The target is a Brumimicrobium protein containing an alkyl hydroperoxide reductase subunit C/thiol-specific antioxidant domain. Its binding site centres on a helix bearing both nonpolar and charged side chains, flanked by loops.

Target sequence: MTLSSVILKDLNNNTFLLPELLNKEDLNLLLFYNTNCLGCTGRALPLAHELNINHEKVNLIILHSNFKTTPISVEEIKSVFTNQAPPFKIYREDFHDLYDYFGCEGTPHWILMNGSGDVLKSFFGSQEGAQMKLSYAIQEFEDQFS

Starting 64-residue minibinder: NVEYFYSRIEYIQQFMHPEDREELQEAFDEFVEEMGGELTREEFEEFLDWFFSGGGGKNFDFRR

Modelled complex:
């Protein structure tokens, strides 16, 4: 399996491949999450939202992975957001092929990629230590432009 | 000041299922009372880590 073989869908059922979502000039931040994961909804999603609005050179790609044997509805994915209105774009896998491809250790899992698609950092968690790792990596990337 | 931390809780709740919002609110109210009505940032972060690790204790259903 390659990155070009995994189909992602947005919440309106438009289809994408991950390479199409990467930005060559930005730090690409992937967040793998699941709507039934409390650490995802209560820690990772708010952090991702703050990073998205505070860092212009961070390209946030939020990816919902499904670990059940049946598809999860778009309505269930939206249910955690006020007025069922996510403040950012969400992409979803039918199951968890992309999650497996990146070797994610559970949800939430963060992947930092450069514009060439190289993985710079990969780590599991939503605790303060994970937030510090993200902050340091983003600062290091932004320092390259000053 | 505890008012700032209540505003952070309200922000987090925007991303949570309604029943989880209620649980977080009840747990945080109890925590603030237990701490005497004042919190440091470190105490707040420890509360969040505890609360979301408690839910995260079931995260092995989402781990491979």
């Amino acid at each position: 399996m390659t990155l070009s073989s995994v189909i992602l869908k947005d919440l309106n059922n438009n289809t994408f491949l991950l390479p199409e979502l990467l930005n060559k000039e930005d730090l690409n931040l992937l967040l793998f999450y699941n709507t039934n994961c409390l650490g995802c909804t209560g820690r990772a999603l708010p952090l991702a939202h703050e990073l998205n609005i505070n860092h212009e050179k961070v390209n946030l790609i939020i990816l919902h992975s499904n670990f059940k044997t049946t598809p999860i509805s778009v309505e269930e994915i939206k249910s955690v957001f006020t007025n069922q209105a996510p403040p950012f774009k969400i992409y979803r896998e039918d199951f968890h092929d992309l999650y497996d491809y990146f070797g994610c250790e559970g949800t939430p899992h963060w992947i930092l990629m450069n514009g060439s698609g190289d993985v710079l950092k990969s780590f599991f968690g939503s605790q303060e230590g994970a937030q510090m790792k993200l902050s340091y990596a983003i600062q290091e990337f932004e320092d390259q432009f000053s | 000041n505890v008012e700032y931390f209540y505003s952070r809780i309200e922000y987090i709740q925007q991303f949570m299922h309604p029943e989880d919002r209620e649980e977080l609110q009840e747990a945080f109210d109890e925590f603030v009372e237990e701490m005497g009505g004042e919190l440091t940032r470190e105490e707040f972060e420890e509360f969040l880590d505890w609360f979301f690790s408690g839910g995260g204790g079931k995260n092995f259903d989402f781990r491979r």

All structures and binding outcomes here are computed predictions, not measurements. Mutations are always in the binder, and each variant is compared with the working design, the best so far.

Are D61N and F62S together predicted to increase binding, decrease it or leave it unchanged?

Result: Unchanged, so neither is kept. Binder position 61 has no lasting target contact either way. Serine at 62 gives up packing against target F67, suggesting that this contact contributes little here.

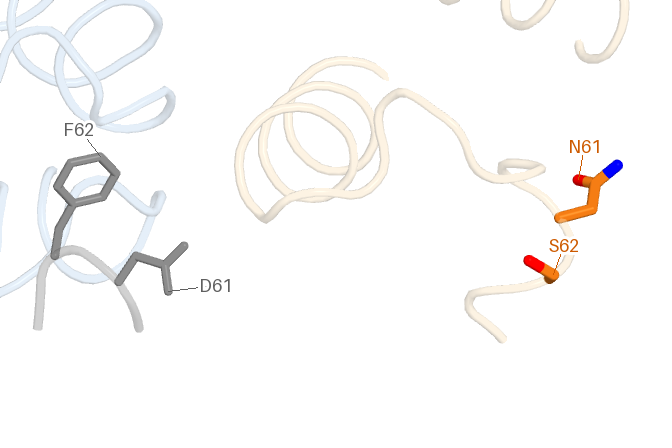
D61N and F62S, with old side chains gray and new ones orange; target residues, blue in other close-ups, are too distant to appear. Each close-up shows one of several predicted models, with close polar atoms joined by dashes; a bond that most other predictions lack is treated as absent in the text.

Do F15S and R41Y compromise predicted recognition of the target?

Result: No, recognition improves, and both enter the working design. Binder F15 lies against target L45, P46, H49, F81, P87 and F88. The smaller serine retains L45 and F81 and hydrogen-bonds to the target's T41 backbone, while binder Y11, Q14 and M16 gain contacts. R41Y removes a salt bridge to target E128. This variant alone cannot divide the credit.

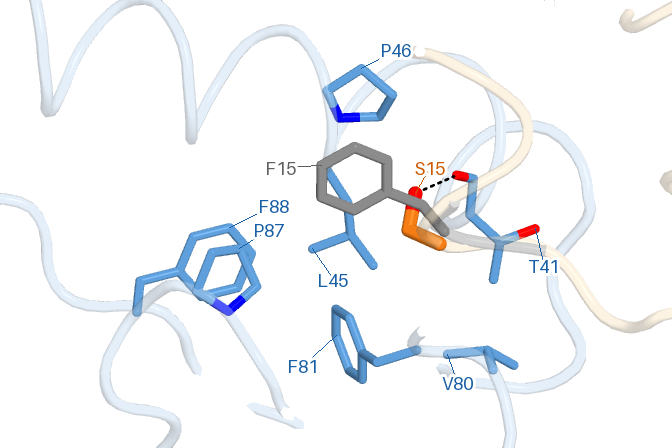
F15S beside target T41, L45, P46 and F81.

Is the Y11F variant expected to bind more strongly than the working design?

Result: Yes, and Y11F is carried forward. The ring still rests on target P46 and H49 but loses its hydrogen bonds to them. Those bonds may not repay the cost of taking tyrosine's hydroxyl out of water.

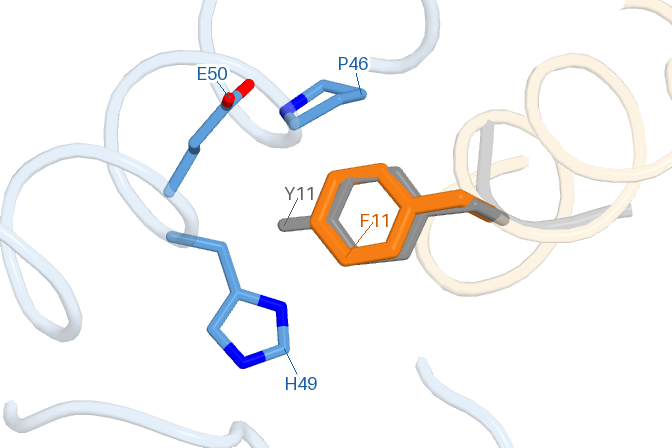
Y11F with target P46, H49 and E50.

Does the S15F variant gain or lose predicted affinity?

Result: It loses a great deal, so S15 stays. Phenylalanine recovers its broad packing but forfeits the bond to target T41. Binder M16 and R21 also lose contacts with target T41 and T82, respectively. Serine probably lets its neighbours sit closer.

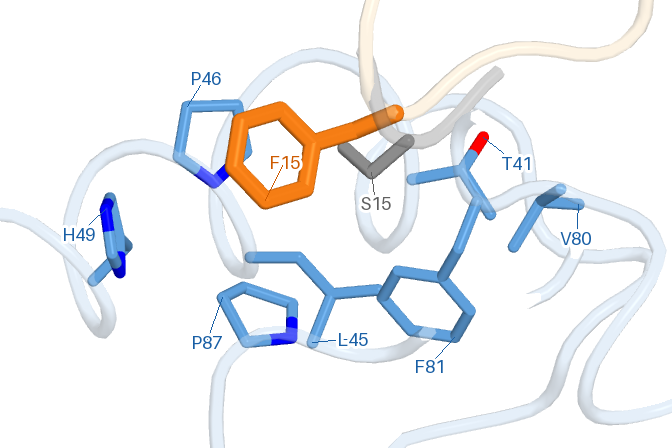
S15F among target T41, L45, H49 and F81.

Could R8P with F52Y weaken the interaction?

Result: Yes, it is predicted to be far weaker, and both are dropped. Binder R8 forms a salt bridge with target E50, and binder F52 nestles against target L38, G42 and R43. The variant cannot be placed reliably. Proline may disrupt the first helix, or the added hydroxyl may suit the packing site poorly.

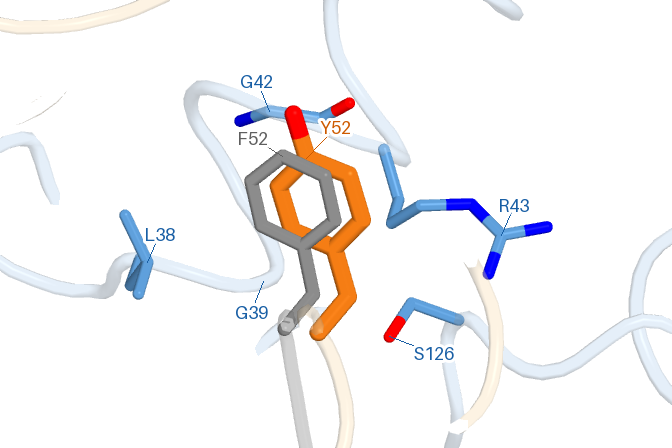
F52Y overlaid on the earlier pose, near target L38, G42 and R43.

Where does the prediction place Q14G with D49A: stronger binder, weaker binder or no change?

Result: Much weaker binder, so neither is kept. Binder Q14 hydrogen-bonds to target T82, and binder D49 pairs with target R43. The new arrangement is uncertain, but alanine cannot form that salt bridge, and glycine may loosen the helix. Either could be responsible.

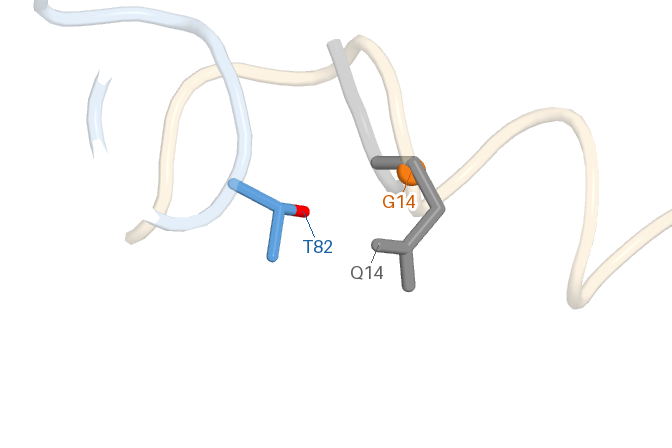
Q14G beside target T82.

Does F52T increase computed binding, decrease it or leave it unchanged?

Result: Binding decreases sharply, and F52 stays. No dependable pose emerges. Threonine is probably too small to replace the ring over target L38, G42 and R43, where glycine's lack of a side chain leaves room to fill.

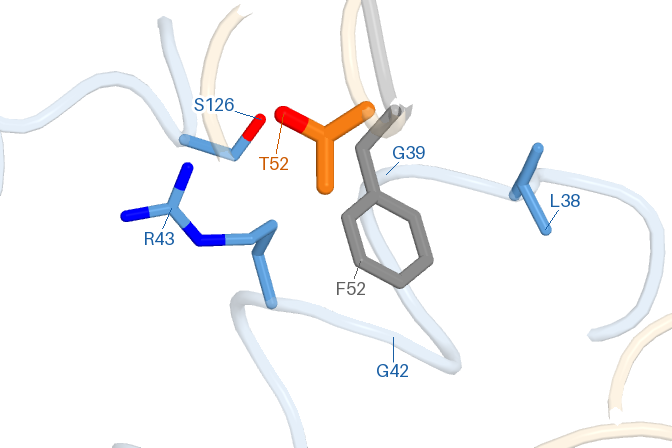
F52T overlaid on the earlier pose, near target L38, G42 and R43.

Do D29E and E45Q compromise modelled recognition?

Result: Yes, severely, and both are discarded. Binder position 29 has no stable target contact before or after. Binder E45 forms a salt bridge with target R43, whereas glutamine only grazes target R43 and Q131. The lost charge may matter, but its effect is not isolated.

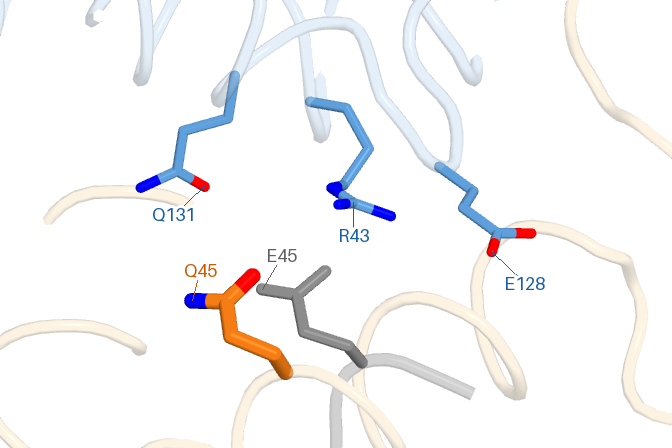
E45Q with target R43, E128 and Q131.

Is the S15D variant predicted to be a stronger binder than the working design?

Result: No, far weaker, so S15 remains. The variant's placement is unresolved. Serine bonds to the target's T41 backbone beside nonpolar L45 and F81, a setting where burying a carboxylate is probably costly.

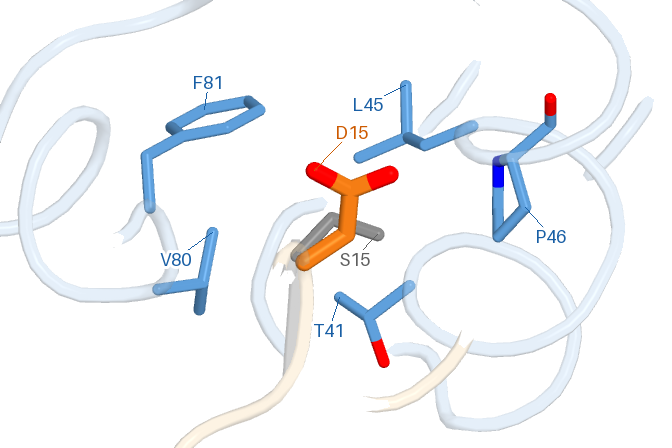
S15D overlaid on the earlier pose, near target T41, L45 and F81.

Does the variant with I12T and F52A gain or lose computed affinity?

Result: It loses heavily and is set aside. Binder I12 covers target G42 and P46, next to the patch under binder F52. Both mutations remove nonpolar bulk, plausibly uncovering the target helix, although there is no trustworthy pose to confirm this.

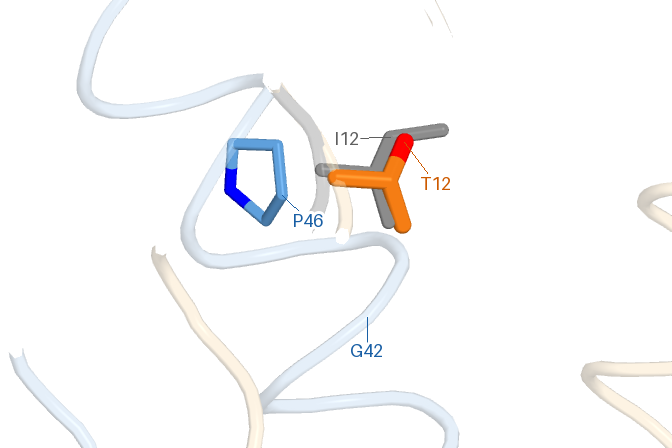
I12T overlaid on the earlier pose, near target G42 and P46.

Could G56E weaken the interaction?

Result: Unlikely; it is predicted to strengthen it, and G56E joins the working design. Glycine only brushes target Q127, while glutamate lies against target F124 and S126 and hydrogen-bonds to the latter's side chain and backbone. The binder also shifts, adding backbone hydrogen bonds from its G55 to target L38 and G39, and from its G57 to target T107. Glutamate seems to anchor the whole loop.

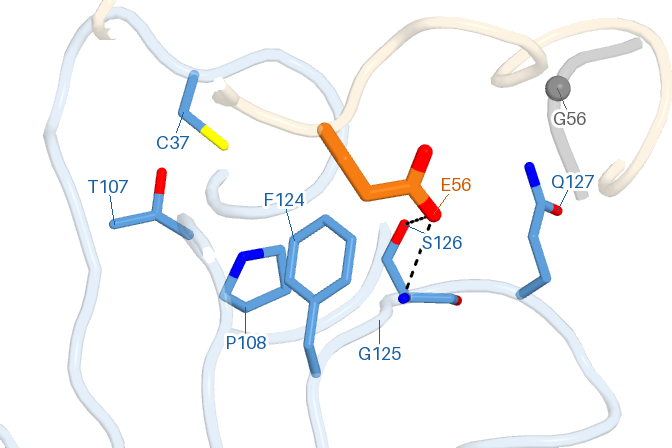
G56E with target T107, F124 and S126, the old binder overlaid on the new pose.

Is D49M modelled as a stronger binder, a weaker binder or no change?

Result: Much weaker binder, so D49 stays. Aspartate pairs with target R43, touches Q127 and hydrogen-bonds to the E128 backbone. The variant has no reliable pose, but methionine's inability to replace those polar interactions is a likely cause.

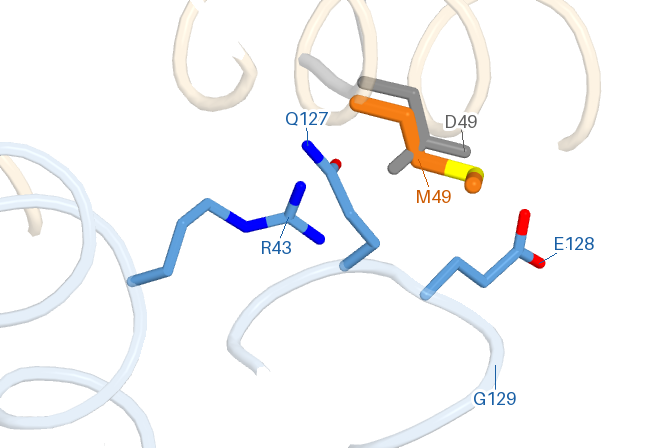
D49M overlaid on the earlier pose, near target R43, Q127 and E128.

With binder E56 in place, does S15F increase predicted binding, decrease it or leave it unchanged?

Result: Binding decreases greatly, and serine is retained. The ring again touches more target residues, and binder F11 gains target E50, yet binder positions 15 and 16 both lose target T41. Wider packing apparently cannot replace that close fit.

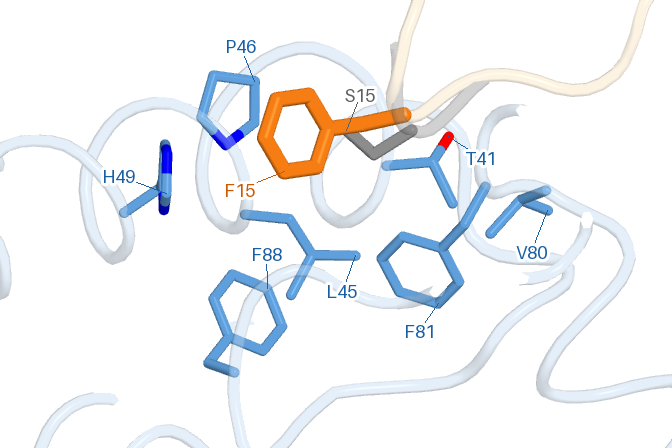
S15F among target T41, L45, F81 and F88.

Is E56P expected to compromise recognition?

Result: Yes, recognition suffers, so E56 stays. Proline loses target F124 and S126, and binder G55 loses its backbone bond to target L38. New contacts from binder R63 and R64 to target F124 and E105, respectively, do not appear to compensate.

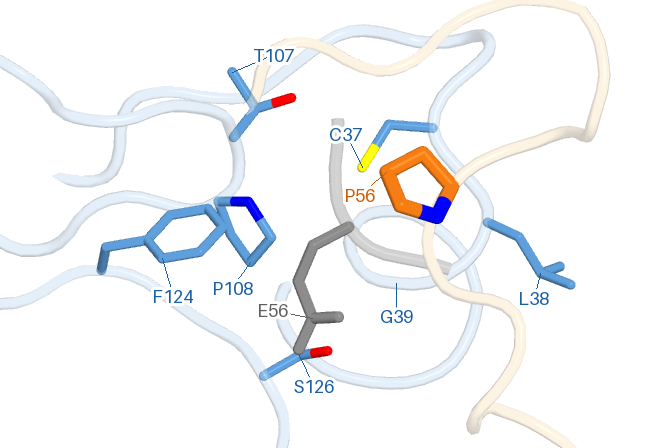
E56P with target L38, F124 and S126.

Is the H17L variant computed to bind more strongly than the working design?

Result: No, more weakly, and it is dropped. Both side chains touch target V80, but only histidine hydrogen-bonds to the target's T35 backbone. Packing alone seems insufficient.

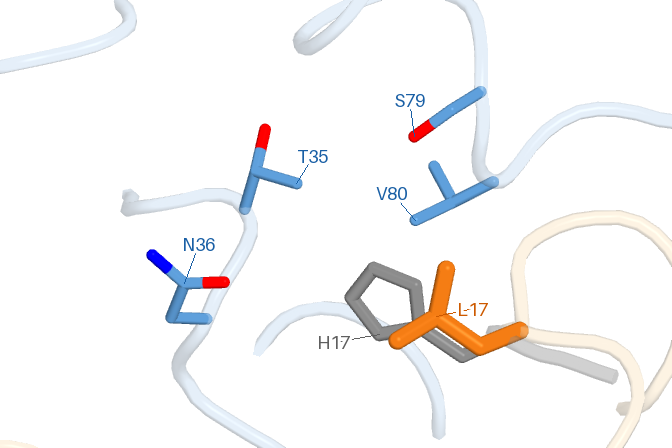
H17L near target T35 and V80.

Does the H17Q variant gain or lose predicted affinity?

Result: It loses affinity, so H17 remains. Glutamine keeps target V80 but, although polar, also misses target T35. Binder F62 loses target N34 and C37 as well. Histidine's particular geometry probably matters.

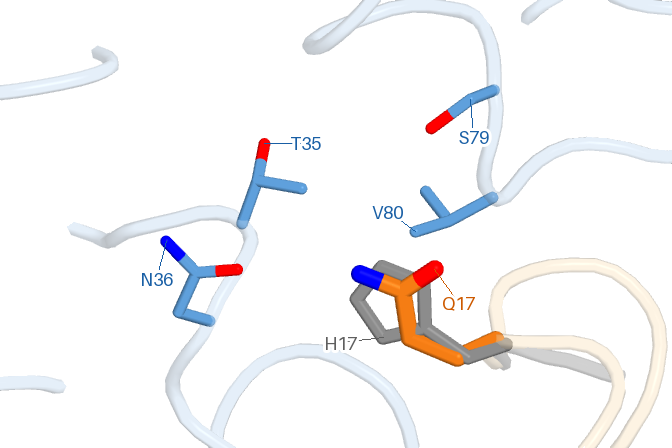
H17Q near target T35 and V80.

Could E45N weaken the interaction?

Result: Unlikely; predicted binding stays similar, and the working design keeps E45. Asparagine gives up the salt bridge to target R43 but replaces a close approach of like charges with a hydrogen bond to target E128. These effects may cancel, so a negative charge here appears dispensable.

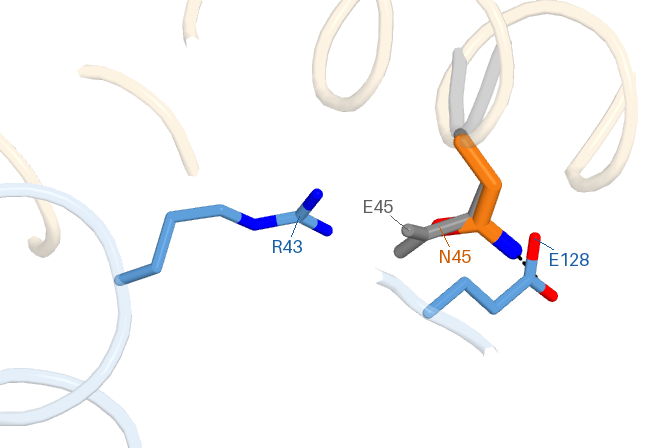
E45N with target R43 and E128.

Which prediction fits E56Y: stronger binder, weaker binder or no change?

Result: Weaker binder, so E56 is retained. Tyrosine finds no lasting target contact. The binder shifts, and its G55 and G57 lose their backbone bonds to target L38, G39 and T107. Bulk alone apparently cannot anchor this loop.

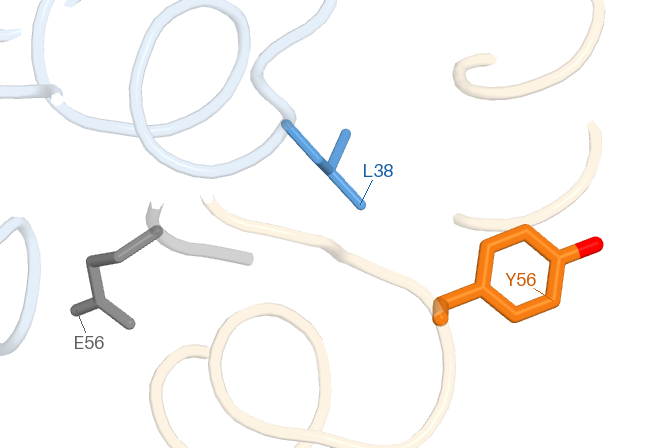
E56Y with target L38, the old binder overlaid on the new pose.

The best design overall carries Y11F, F15S, R41Y and G56E. It is predicted to bind far better than the starting design, through a confidently modelled interface.

Final sequence: NVEYFYSRIEFIQQSMHPEDREELQEAFDEFVEEMGGELTYEEFEEFLDWFFSGGEGKNFDFRR

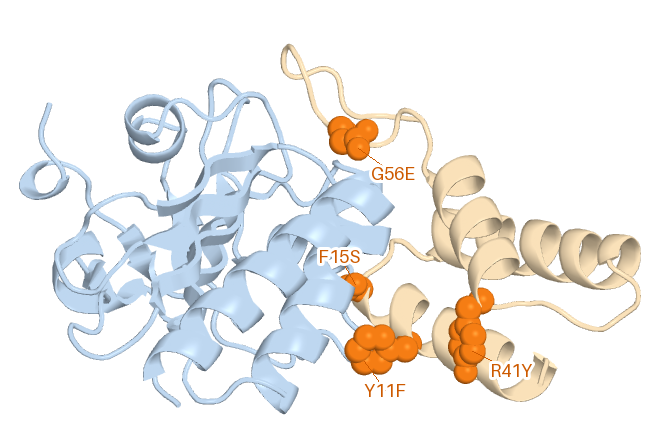
The final complex, with the target pale blue, the binder pale orange and the mutated side chains as orange spheres.

The predictions favor nonpolar cover for the target helix from L38 to H49, supplied by binder F11, I12 and F52. Every variant replacing F52 fares far worse, though only threonine is tried alone. At binder position 15 they favor small, neutral serine, which reaches the target's T41 backbone, over an aromatic ring or a negative charge.

Around this core, they favor well-placed polar groups: binder H17 for the target's T35 backbone, binder D49 for target R43, and binder E56 for target F124 and S126, with its flanking glycines bonding backbone to backbone. Binder position 45 tolerates asparagine, and Y41 has no demonstrated benefit of its own. The predictions argue against restoring the hydroxyl at 11, shrinking the ring at 52, or giving 17, 49 or 56 side chains that cannot reproduce their polar contacts.